# Fitting a minibinder to a DUF86 protein

The surface this binder covers is a mostly helical face of a bacterial DUF86 domain-containing protein. It offers tyrosine rings, exposed aliphatic side chains and a cluster of charges. The binder, 72 residues long, meets it with an N-terminal loop and two helices.

Target sequence: MNLKNDRIYLEHILDEIYRIEDFLQGWTENEFLTSDVTADHYAVVRGLEIIGEAASKVSQAYRNDHPELPWRDMIDMRNKVIHEYLSVEYSVVWKTATEDLPLLKRQIESVLKA

Starting binder: QNPLAIFPKEEAIDLLSRVLDIIEDLIEELEDLLADDDDDDDADEAEETAEKIEEFTNKAAELANYIIEISQ

Folding the sequences together gives this model.
């Protein structure tokens, strides 16, 4: 691959996934869904936003070469989680962060190791 | 009460800025859909995009009003 900037965006996405995992360390689902809004809730939402923004900057050529990655879902992540956070729907934020990101992390790690 | 009342002033301002960015991106998407001479699928997508713009615009107005209220 000759598009070095595209790999940098993938590295940023991976860094954000690690950061989100750190924010959620020590939370249970019940605590996250039932507590008042905290800095950790906002930080998780912000990290999910950054993932979507970085994905949107990856070139179409690179996306075409890596159809195994969920480009549309990553790019839509910003709008989805902001909408749900403003509606105080933390279950979608939690599910995205704890169910979708672990799979995405492994997919990106595999692509970057090639 | 106002569901936005759970957001601190600084967070509400940040959220407003990011909602405006989303609206800008949706407007660009709508422009692209309308510029293509086209079939019924593009017209349906344009209508859906316009509905999203309306939804986020309403959220932006709510945030702006909330920010003004808590700044007095």
């Amino acid at each position: 691959m000759n598009l070095k900037n595209d790999r940098i965006y993938l590295e940023h996405i991976l860094d954000e996934i690690y950061r989100i995992e750190d924010f959620l360390q020590g939370w249970t689902e019940n605590e996250f869904l039932t507590s008042d809004v905290t800095a950790d809730h906002y930080a998780v939402v912000r990290g999910l936003e950054i993932i979507g923004e970085a994905a949107s900057k990856v070139s179409q050529a690179y996306r075409n070469d890596h159809p195994e990655l969920p480009w549309r879902d990553m790019i839509d992540m910003r709008n989805k989680v902001i909408h749900e956070y403003l509606s105080v729907e933390y279950s979608v934020v939690w599910k995205t962060a704890t169910e979708d990101l672990p799979l995405l992390k492994r997919q990106i790690e595999s692509v970057l190791k090639a | 009460q106002n569901p936005l009342a759970i957001f601190p002033k600084e967070e509400a301002i940040d959220l407003l800025s990011r909602v405006l960015d989303i609206i800008e991106d949706l407007i660009e998407e709508l422009e692209d859909l309308l510029a293509d001479d086209d079939d019924d699928d593009d017209a349906d997508e344009a209508e859906e995009t316009a509905e999203k713009i309306e939804e986020f615009t309403n959220k932006a107005a709510e945030l702006a009003n909330y920010i003004i209220e808590i700044s007095q």

Every structure and every change in binding described here comes from computation, not measurement. Each variant is built on the best design so far, called the template, and compared with it.

## Around the target's Tyr42, Tyr85 and Leu86

What's the verdict on changing the binder's phenylalanine 7 to lysine and glutamate 11 to leucine? Strongly unfavourable, with much weaker predicted binding. In the template, Phe7 in the loop rests against the target's Tyr85 and Leu86, while Glu11 on helix 1 touches Tyr42 and hydrogen-bonds to Tyr85. The variant cannot be placed reliably, perhaps because it gives up both a ring and a hydrogen bond.

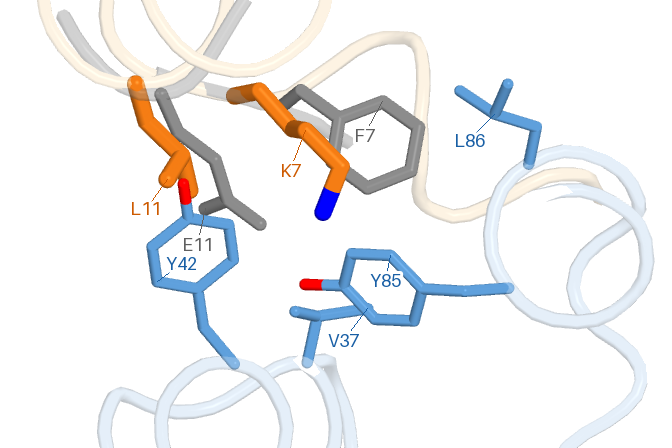
Phenylalanine 7 to lysine and glutamate 11 to leucine, laid onto the template's pose near Tyr42, Tyr85 and Leu86, with old side chains gray, new ones orange and target residues blue. Here and below, any dashes link polar atoms that lie close in one sampled model; the discussion ignores those that don't recur across predictions.

Is phenylalanine 7 to tyrosine, again with glutamate 11 to leucine, an improvement or a regression? A regression in predicted binding, though a smaller one. The pose is again uncertain. Since only position 7 differs between these variants, a ring seems to suit this greasy patch better than a charged chain.

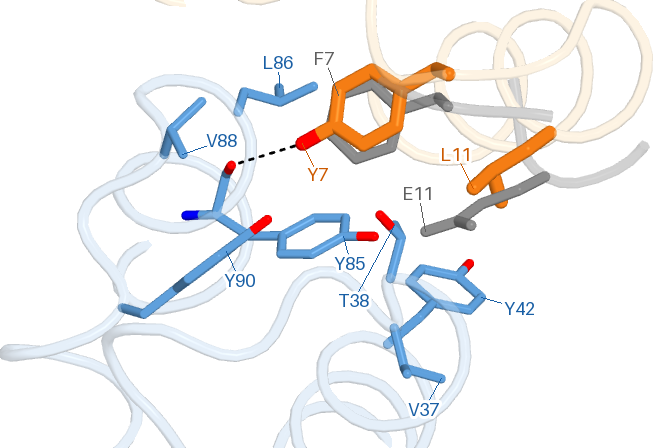
Phenylalanine 7 to tyrosine and glutamate 11 to leucine, near the target's Tyr42, Tyr85 and Leu86.

Do valine 19 to alanine and phenylalanine 56 to tyrosine improve complementarity? No, predicted binding worsens sharply. The binder's Val19 only grazes the target's Ile82 and Leu86, while Phe56 on helix 2 lies against Asn79 and His83. No dependable pose emerges. The added hydroxyl may crowd that spot, or the smaller alanine may loosen the binder's core.

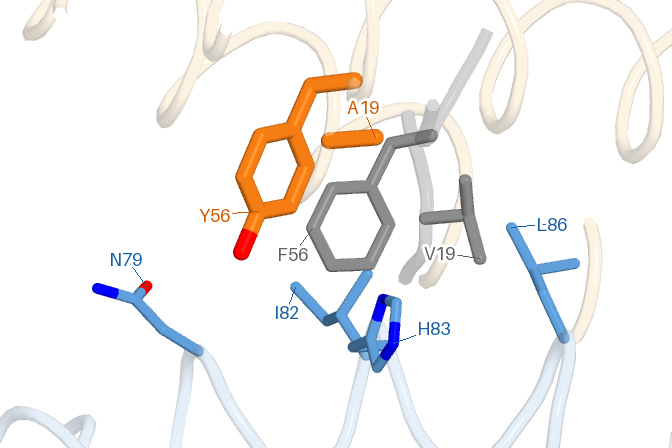
Valine 19 to alanine and phenylalanine 56 to tyrosine, beside the target's Asn79, Ile82, His83 and Leu86.

## The target's Glu49, Arg78 and His83

What about arginine 18 to tyrosine with glutamate 55 to leucine? Strongly unfavourable in the prediction, with no trustworthy placement. The binder's Arg18 forms a salt bridge with the target's Glu49 and a hydrogen bond with Tyr42, despite the like charge of Arg46 nearby. Tyrosine cannot make that salt bridge, a plausible cost. The binder's Glu55 only brushes the target's His83.

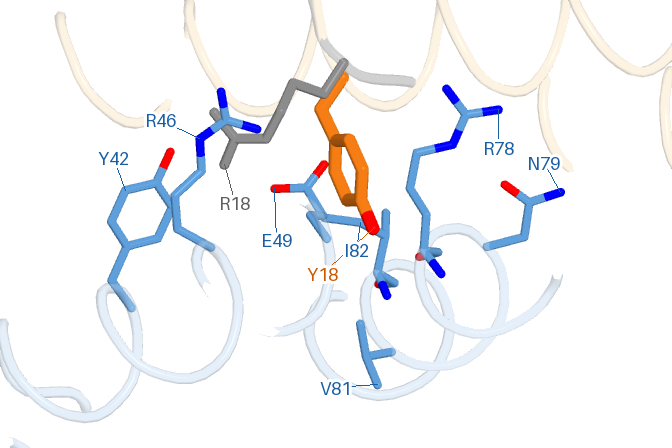
Arginine 18 to tyrosine, laid onto the template's pose near the target's Tyr42, Arg46 and Glu49.

Is glutamate 55 to aspartate with lysine 59 to histidine a step forward or back? A large step forward in predicted binding, and this variant becomes the template. The shorter Asp55 touches and hydrogen-bonds to the target's His83. His59 keeps the lysine's contact with Leu86 and adds a hydrogen bond to Ser87. Compact polar side chains may suit these partners because they have less flexibility to lose, though neither edit can claim the gain alone.

The pose also shifts. The binder's Gln1 now hydrogen-bonds to the backbone of the target's Ser35, and Pro3 settles against Tyr85, bonding to it through its own backbone. Meanwhile, the binder's Ile6 leaves Val88, and its Glu11 and Leu15 leave Tyr42.

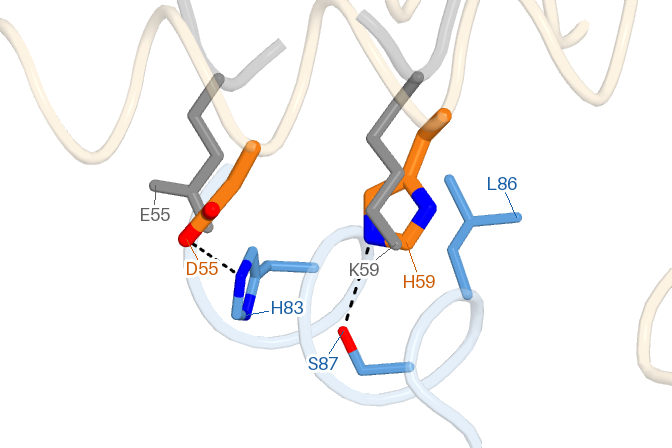
Glutamate 55 to aspartate and lysine 59 to histidine, with the target's His83, Leu86 and Ser87.

Do phenylalanine 7 to leucine and arginine 18 to glutamate give a better fit? No, modelled binding is far weaker. Leu7 keeps the target's Tyr42 but loses Tyr85. Glu18 touches Arg78 and Ile82, but the hydrogen bond to Tyr42 is gone and the attraction to Glu49 becomes a likely repulsion. Further along, the binder's Asp25 loses its salt bridge with Arg78, and Phe56 leaves Asn79.

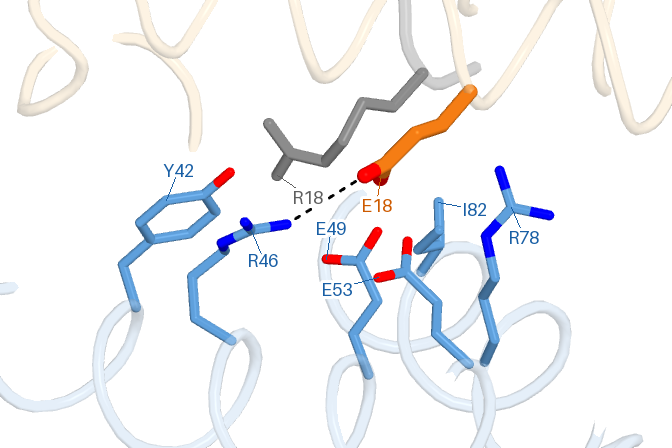
Arginine 18 to glutamate, among the target's Tyr42, Arg46, Glu49 and Arg78.

What's the verdict on leucine 26 to isoleucine and aspartate 55 to asparagine? Unfavourable, with much weaker computed binding and an unresolved pose. The binder's Leu26 makes only glancing contact with the target's Asn79. Asn55 keeps aspartate's size but drops its charge, which may weaken the bond to His83, although the differently branched isoleucine could also be responsible.

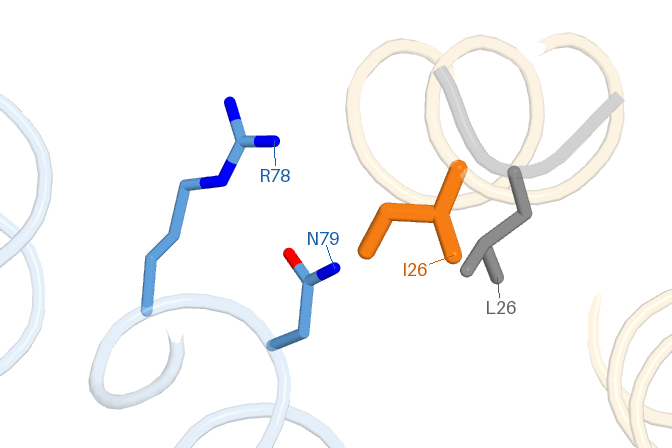
Leucine 26 to isoleucine, laid onto the template's pose near the target's Arg78 and Asn79.

Is aspartate 25 to lysine with phenylalanine 56 to histidine an improvement or a regression? A large predicted regression, and the binder's position becomes uncertain. Lys25 puts a positive charge where aspartate pairs with the target's Arg78. His56 offers a smaller, more polar ring to Asn79 and His83. Either could account for the loss.

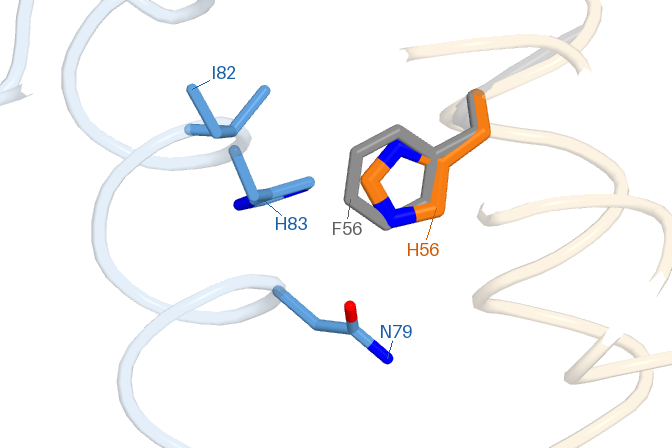
Phenylalanine 56 to histidine, laid onto the template's pose beside the target's Asn79, Ile82 and His83.

Do glutamate 45 to arginine and lysine 52 to tyrosine improve complementarity? Yes, predicted binding improves, and both edits pass into the template. Neither original helix 2 residue holds a steady contact with the target. Tyr52 now lies against His83, joining the binder's Asp55 and Phe56 around that ring. Arg45 comes near the target's Arg72, a like charge, so the tyrosine is the likelier source of the gain, though it is not tested alone.

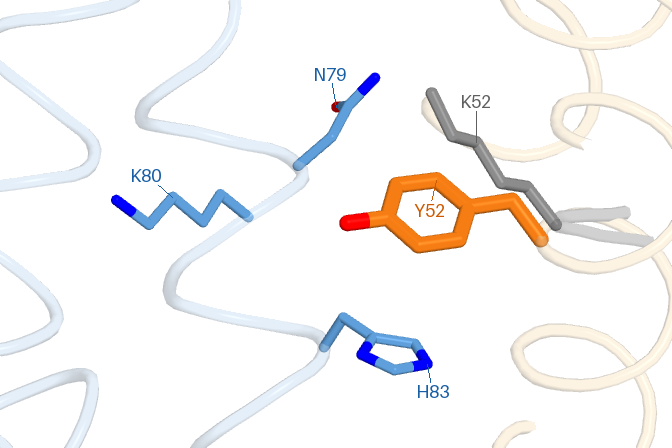
Lysine 52 to tyrosine, near the target's Asn79, Lys80 and His83.

## The binder's loop and first helix

How do isoleucine 6 to valine and glutamate 11 to isoleucine fare? Unfavourably, with weaker predicted binding. The template's Ile6 nestles against the target's Val37, Thr38 and Tyr42, whereas Val6 only skims Thr38, Val88 and Tyr90. Glu11 has no steady partner in this template, and Ile11 reaches Thr38, Ala39 and Tyr42. The binder's Pro8 and Asp14 gain contacts too, but Pro3 loses its hold on the target's Tyr85 and Leu86, which may outweigh them.

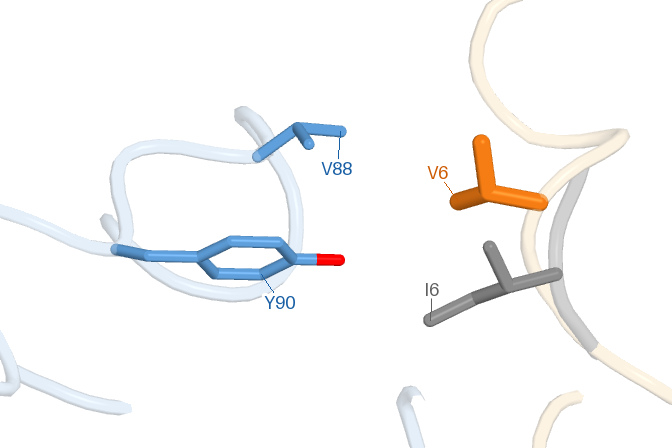
Isoleucine 6 to valine, with the old binder laid onto the new pose near the target's Val88 and Tyr90.

Is glutamate 11 to isoleucine an improvement or a regression when paired with isoleucine 22 to leucine? A large regression in the model. Ile11 again meets the target's Thr38, Ala39 and Tyr42, and again the binder's Pro3 lets go. On helix 1, Ile22 spans the target's Arg78, Asn79 and Ile82, while Leu22, the same size but differently branched, misses Asn79.

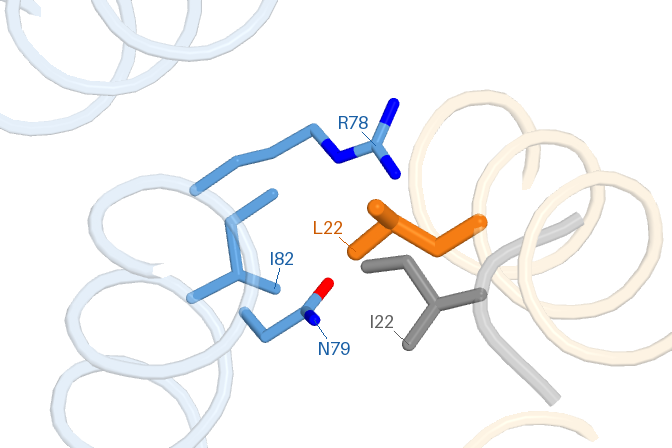
Isoleucine 22 to leucine, facing the target's Arg78, Asn79 and Ile82.

Does glutamate 11 to isoleucine with aspartate 44 to glutamate improve the fit? No, expected binding falls steeply. Position 44 has no steady target contact before or after. The binder's Ile11, Asp14 and Leu15 gather on the target's Tyr42, while Pro3 comes away from Tyr85 and Leu86. Extra contact at Tyr42 seems a poor exchange for that anchor.

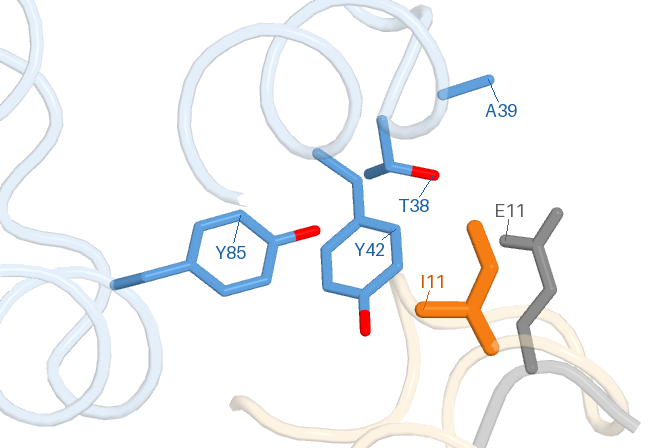
Glutamate 11 to isoleucine, with the old binder laid onto the new pose near the target's Ala39, Tyr42 and Tyr85.

What's the verdict on leucine 4 to tyrosine with isoleucine 22 to leucine? Unfavourable, with far weaker predicted binding. Tyr4 leans on the target's Leu86, which Leu4 hardly reaches, and the binder's Phe56 also gains Leu86. However, Leu22 again misses Asn79, and the binder's Ile6 slips off Tyr42. The repeated loss at Asn79 suggests that shape matters at position 22.

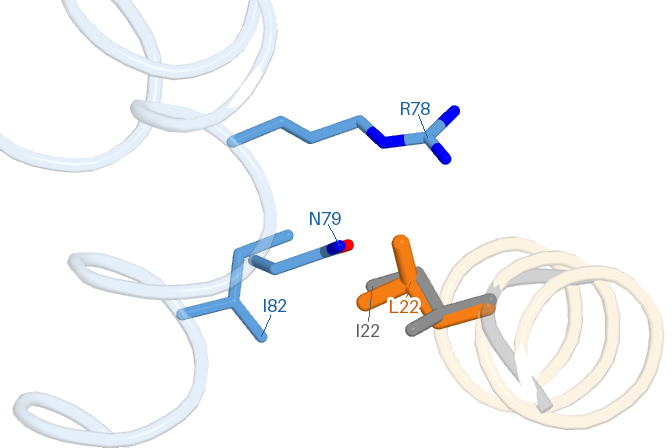
Isoleucine 22 to leucine, alongside the target's Arg78, Asn79 and Ile82.

Is glutamate 11 to isoleucine with alanine 12 to leucine better or worse than the template? Much worse in computed binding. Neither residue at position 12 engages the target steadily. Ile11 touches the target's Ala39 and Tyr42, and the binder's Pro3 detaches once more. That loss accompanies Ile11 whatever its partner edit, so a hydrophobic residue here probably draws the loop out of place.

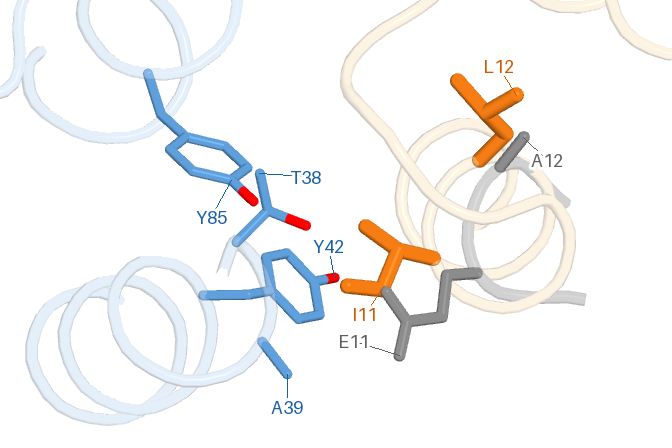
Glutamate 11 to isoleucine and alanine 12 to leucine, with the old binder laid onto the new pose near the target's Ala39, Tyr42 and Tyr85.

## The target's Val37 to Tyr42 and Arg78 to Val88

Do glutamate 51 to lysine and leucine 63 to isoleucine improve complementarity? No, predicted binding worsens greatly, and no reliable pose is found. Neither helix 2 position steadily touches the target in the template, so the contacts do not explain this result.

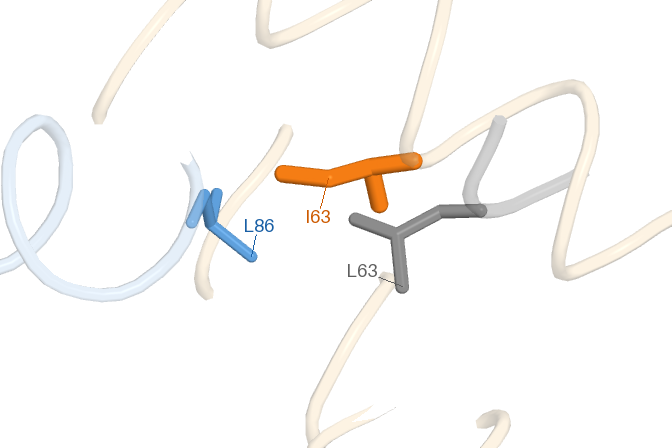
Leucine 63 to isoleucine, laid onto the template's pose near the target's Leu86.

What about leucine 4 to glutamate and isoleucine 6 to tryptophan? Strongly unfavourable for modelled binding. Glu4 gives up a faint contact with the target's Leu86, and Trp6 keeps none of isoleucine's contacts with Val37, Thr38 and Tyr42. The binder's Pro3 also comes loose. The bulky ring may not fit, or the new charge may be unwelcome beside Leu86.

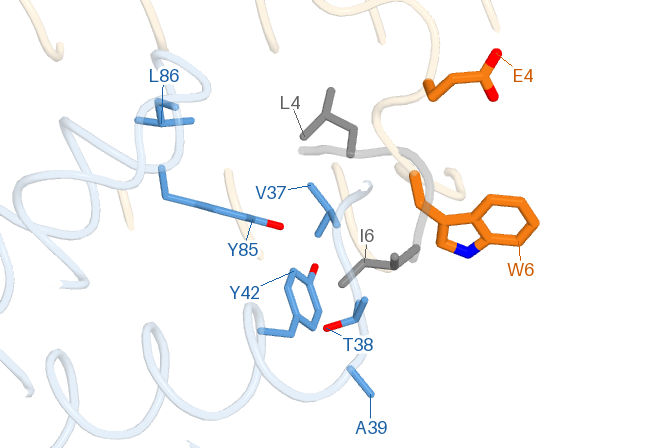
Leucine 4 to glutamate and isoleucine 6 to tryptophan, near the target's Val37, Thr38, Tyr42 and Leu86.

Is proline 3 to tyrosine with histidine 59 to alanine an improvement or a regression? A large predicted regression, with the placement left in doubt. Pro3 fits against the target's Tyr85, Leu86 and Val88, and its rigid ring may position the backbone for bonding to Tyr85. Tyrosine lacks that constraint, and alanine cannot reproduce His59's side-chain bond to the target's Ser87.

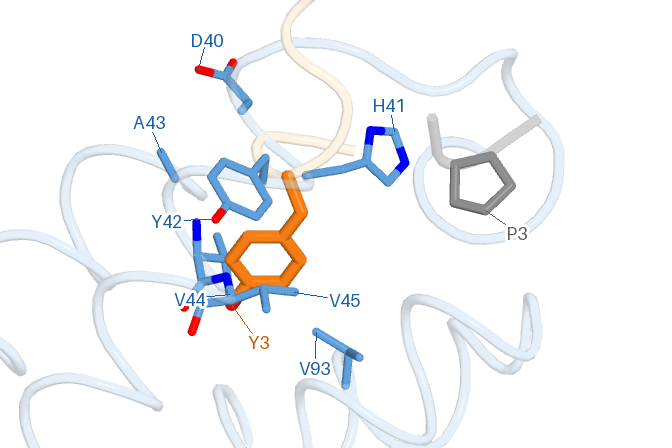
Proline 3 to tyrosine, laid onto the template's pose near the target's Asp40, His41 and Tyr42.

Do isoleucine 6 to phenylalanine and isoleucine 22 to valine make a closer fit? No, predicted binding worsens. Phe6 keeps the target's Thr38 and Tyr42 and trades Val37 for Ala39. The shorter Val22 holds Arg78 and Asn79 but no longer reaches Ile82, plausibly leaving a hydrophobic gap.

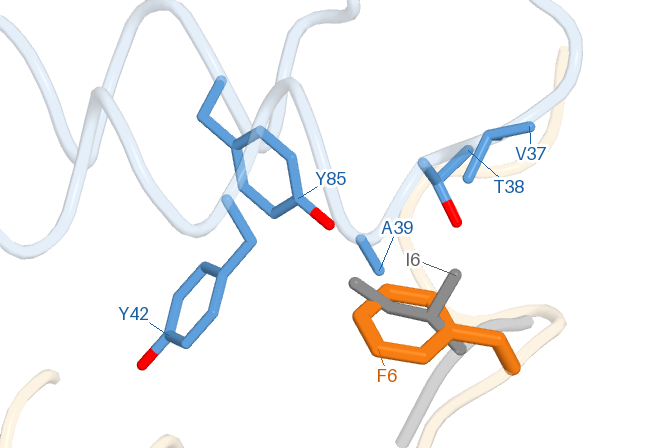
Isoleucine 6 to phenylalanine, near the target's Val37, Thr38, Ala39 and Tyr42.

What's the verdict on valine 19 to methionine and isoleucine 22 to methionine? Unfavourable, with much weaker expected binding. Met19 makes firmer contact with the target's Leu86, and Met22 keeps all of isoleucine's partners while adding Glu49. The binder's Phe56, however, loses the target's Ile82. The contacts explain little here, though long, flexible side chains may crowd their neighbours.

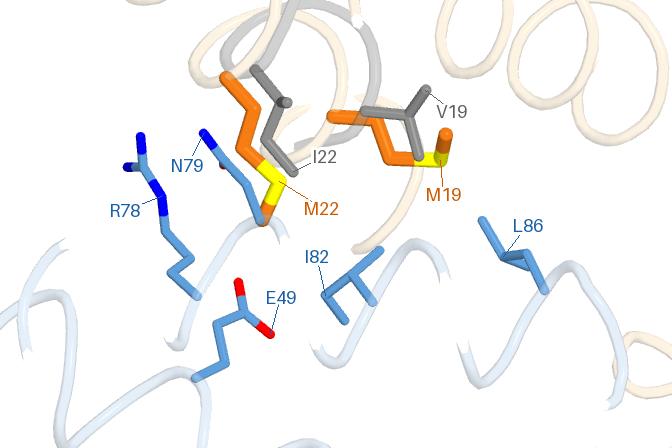
Valine 19 to methionine and isoleucine 22 to methionine, with the target's Glu49, Arg78, Asn79, Ile82 and Leu86.

## The whole interface

The best design carries glutamate 45 to arginine, lysine 52 to tyrosine, glutamate 55 to aspartate and lysine 59 to histidine, all on helix 2. It is predicted to bind far better than the starting design, and its interface is modelled with confidence.

Final binder: QNPLAIFPKEEAIDLLSRVLDIIEDLIEELEDLLADDDDDDDADRAEETAEYIEDFTNHAAELANYIIEISQ

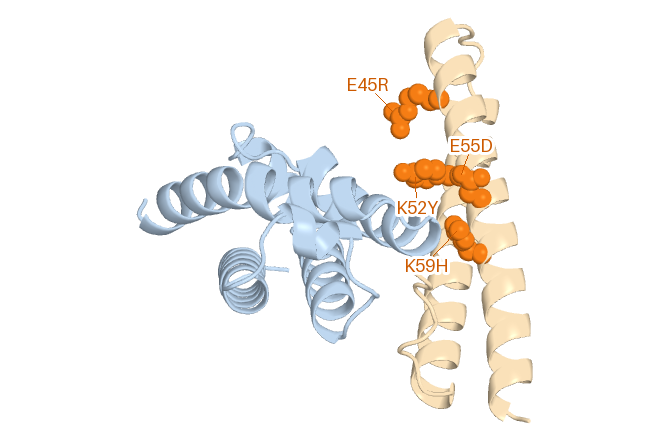
The whole final complex, with the target pale blue, the binder pale orange and side chains that differ from the start shown as orange spheres.

Because the edits come in pairs, preferences at single positions are inferences. On helix 2, the predictions favour surrounding the target's His83 with aromatic rings at binder positions 52 and 56 and a short acid at 55. They also favour histidine at 59, touching Leu86 and bonding to Ser87.

On helix 1, they favour Arg18 opposite the target's Glu49 and Asp25 opposite Arg78, with isoleucine between them at 22 to span Arg78, Asn79 and Ile82. In the loop, they favour Pro3 anchored on the target's Tyr85, a medium-sized hydrophobe such as Ile6 against Val37, Thr38 and Tyr42, and a ring at 7 against Tyr42 and Tyr85.

The predictions argue against reversing the charge at binder position 18 or 25, reshaping the side chain at 22, and making position 11 hydrophobic. New contacts that come at the cost of Pro3's anchor leave predicted binding weaker.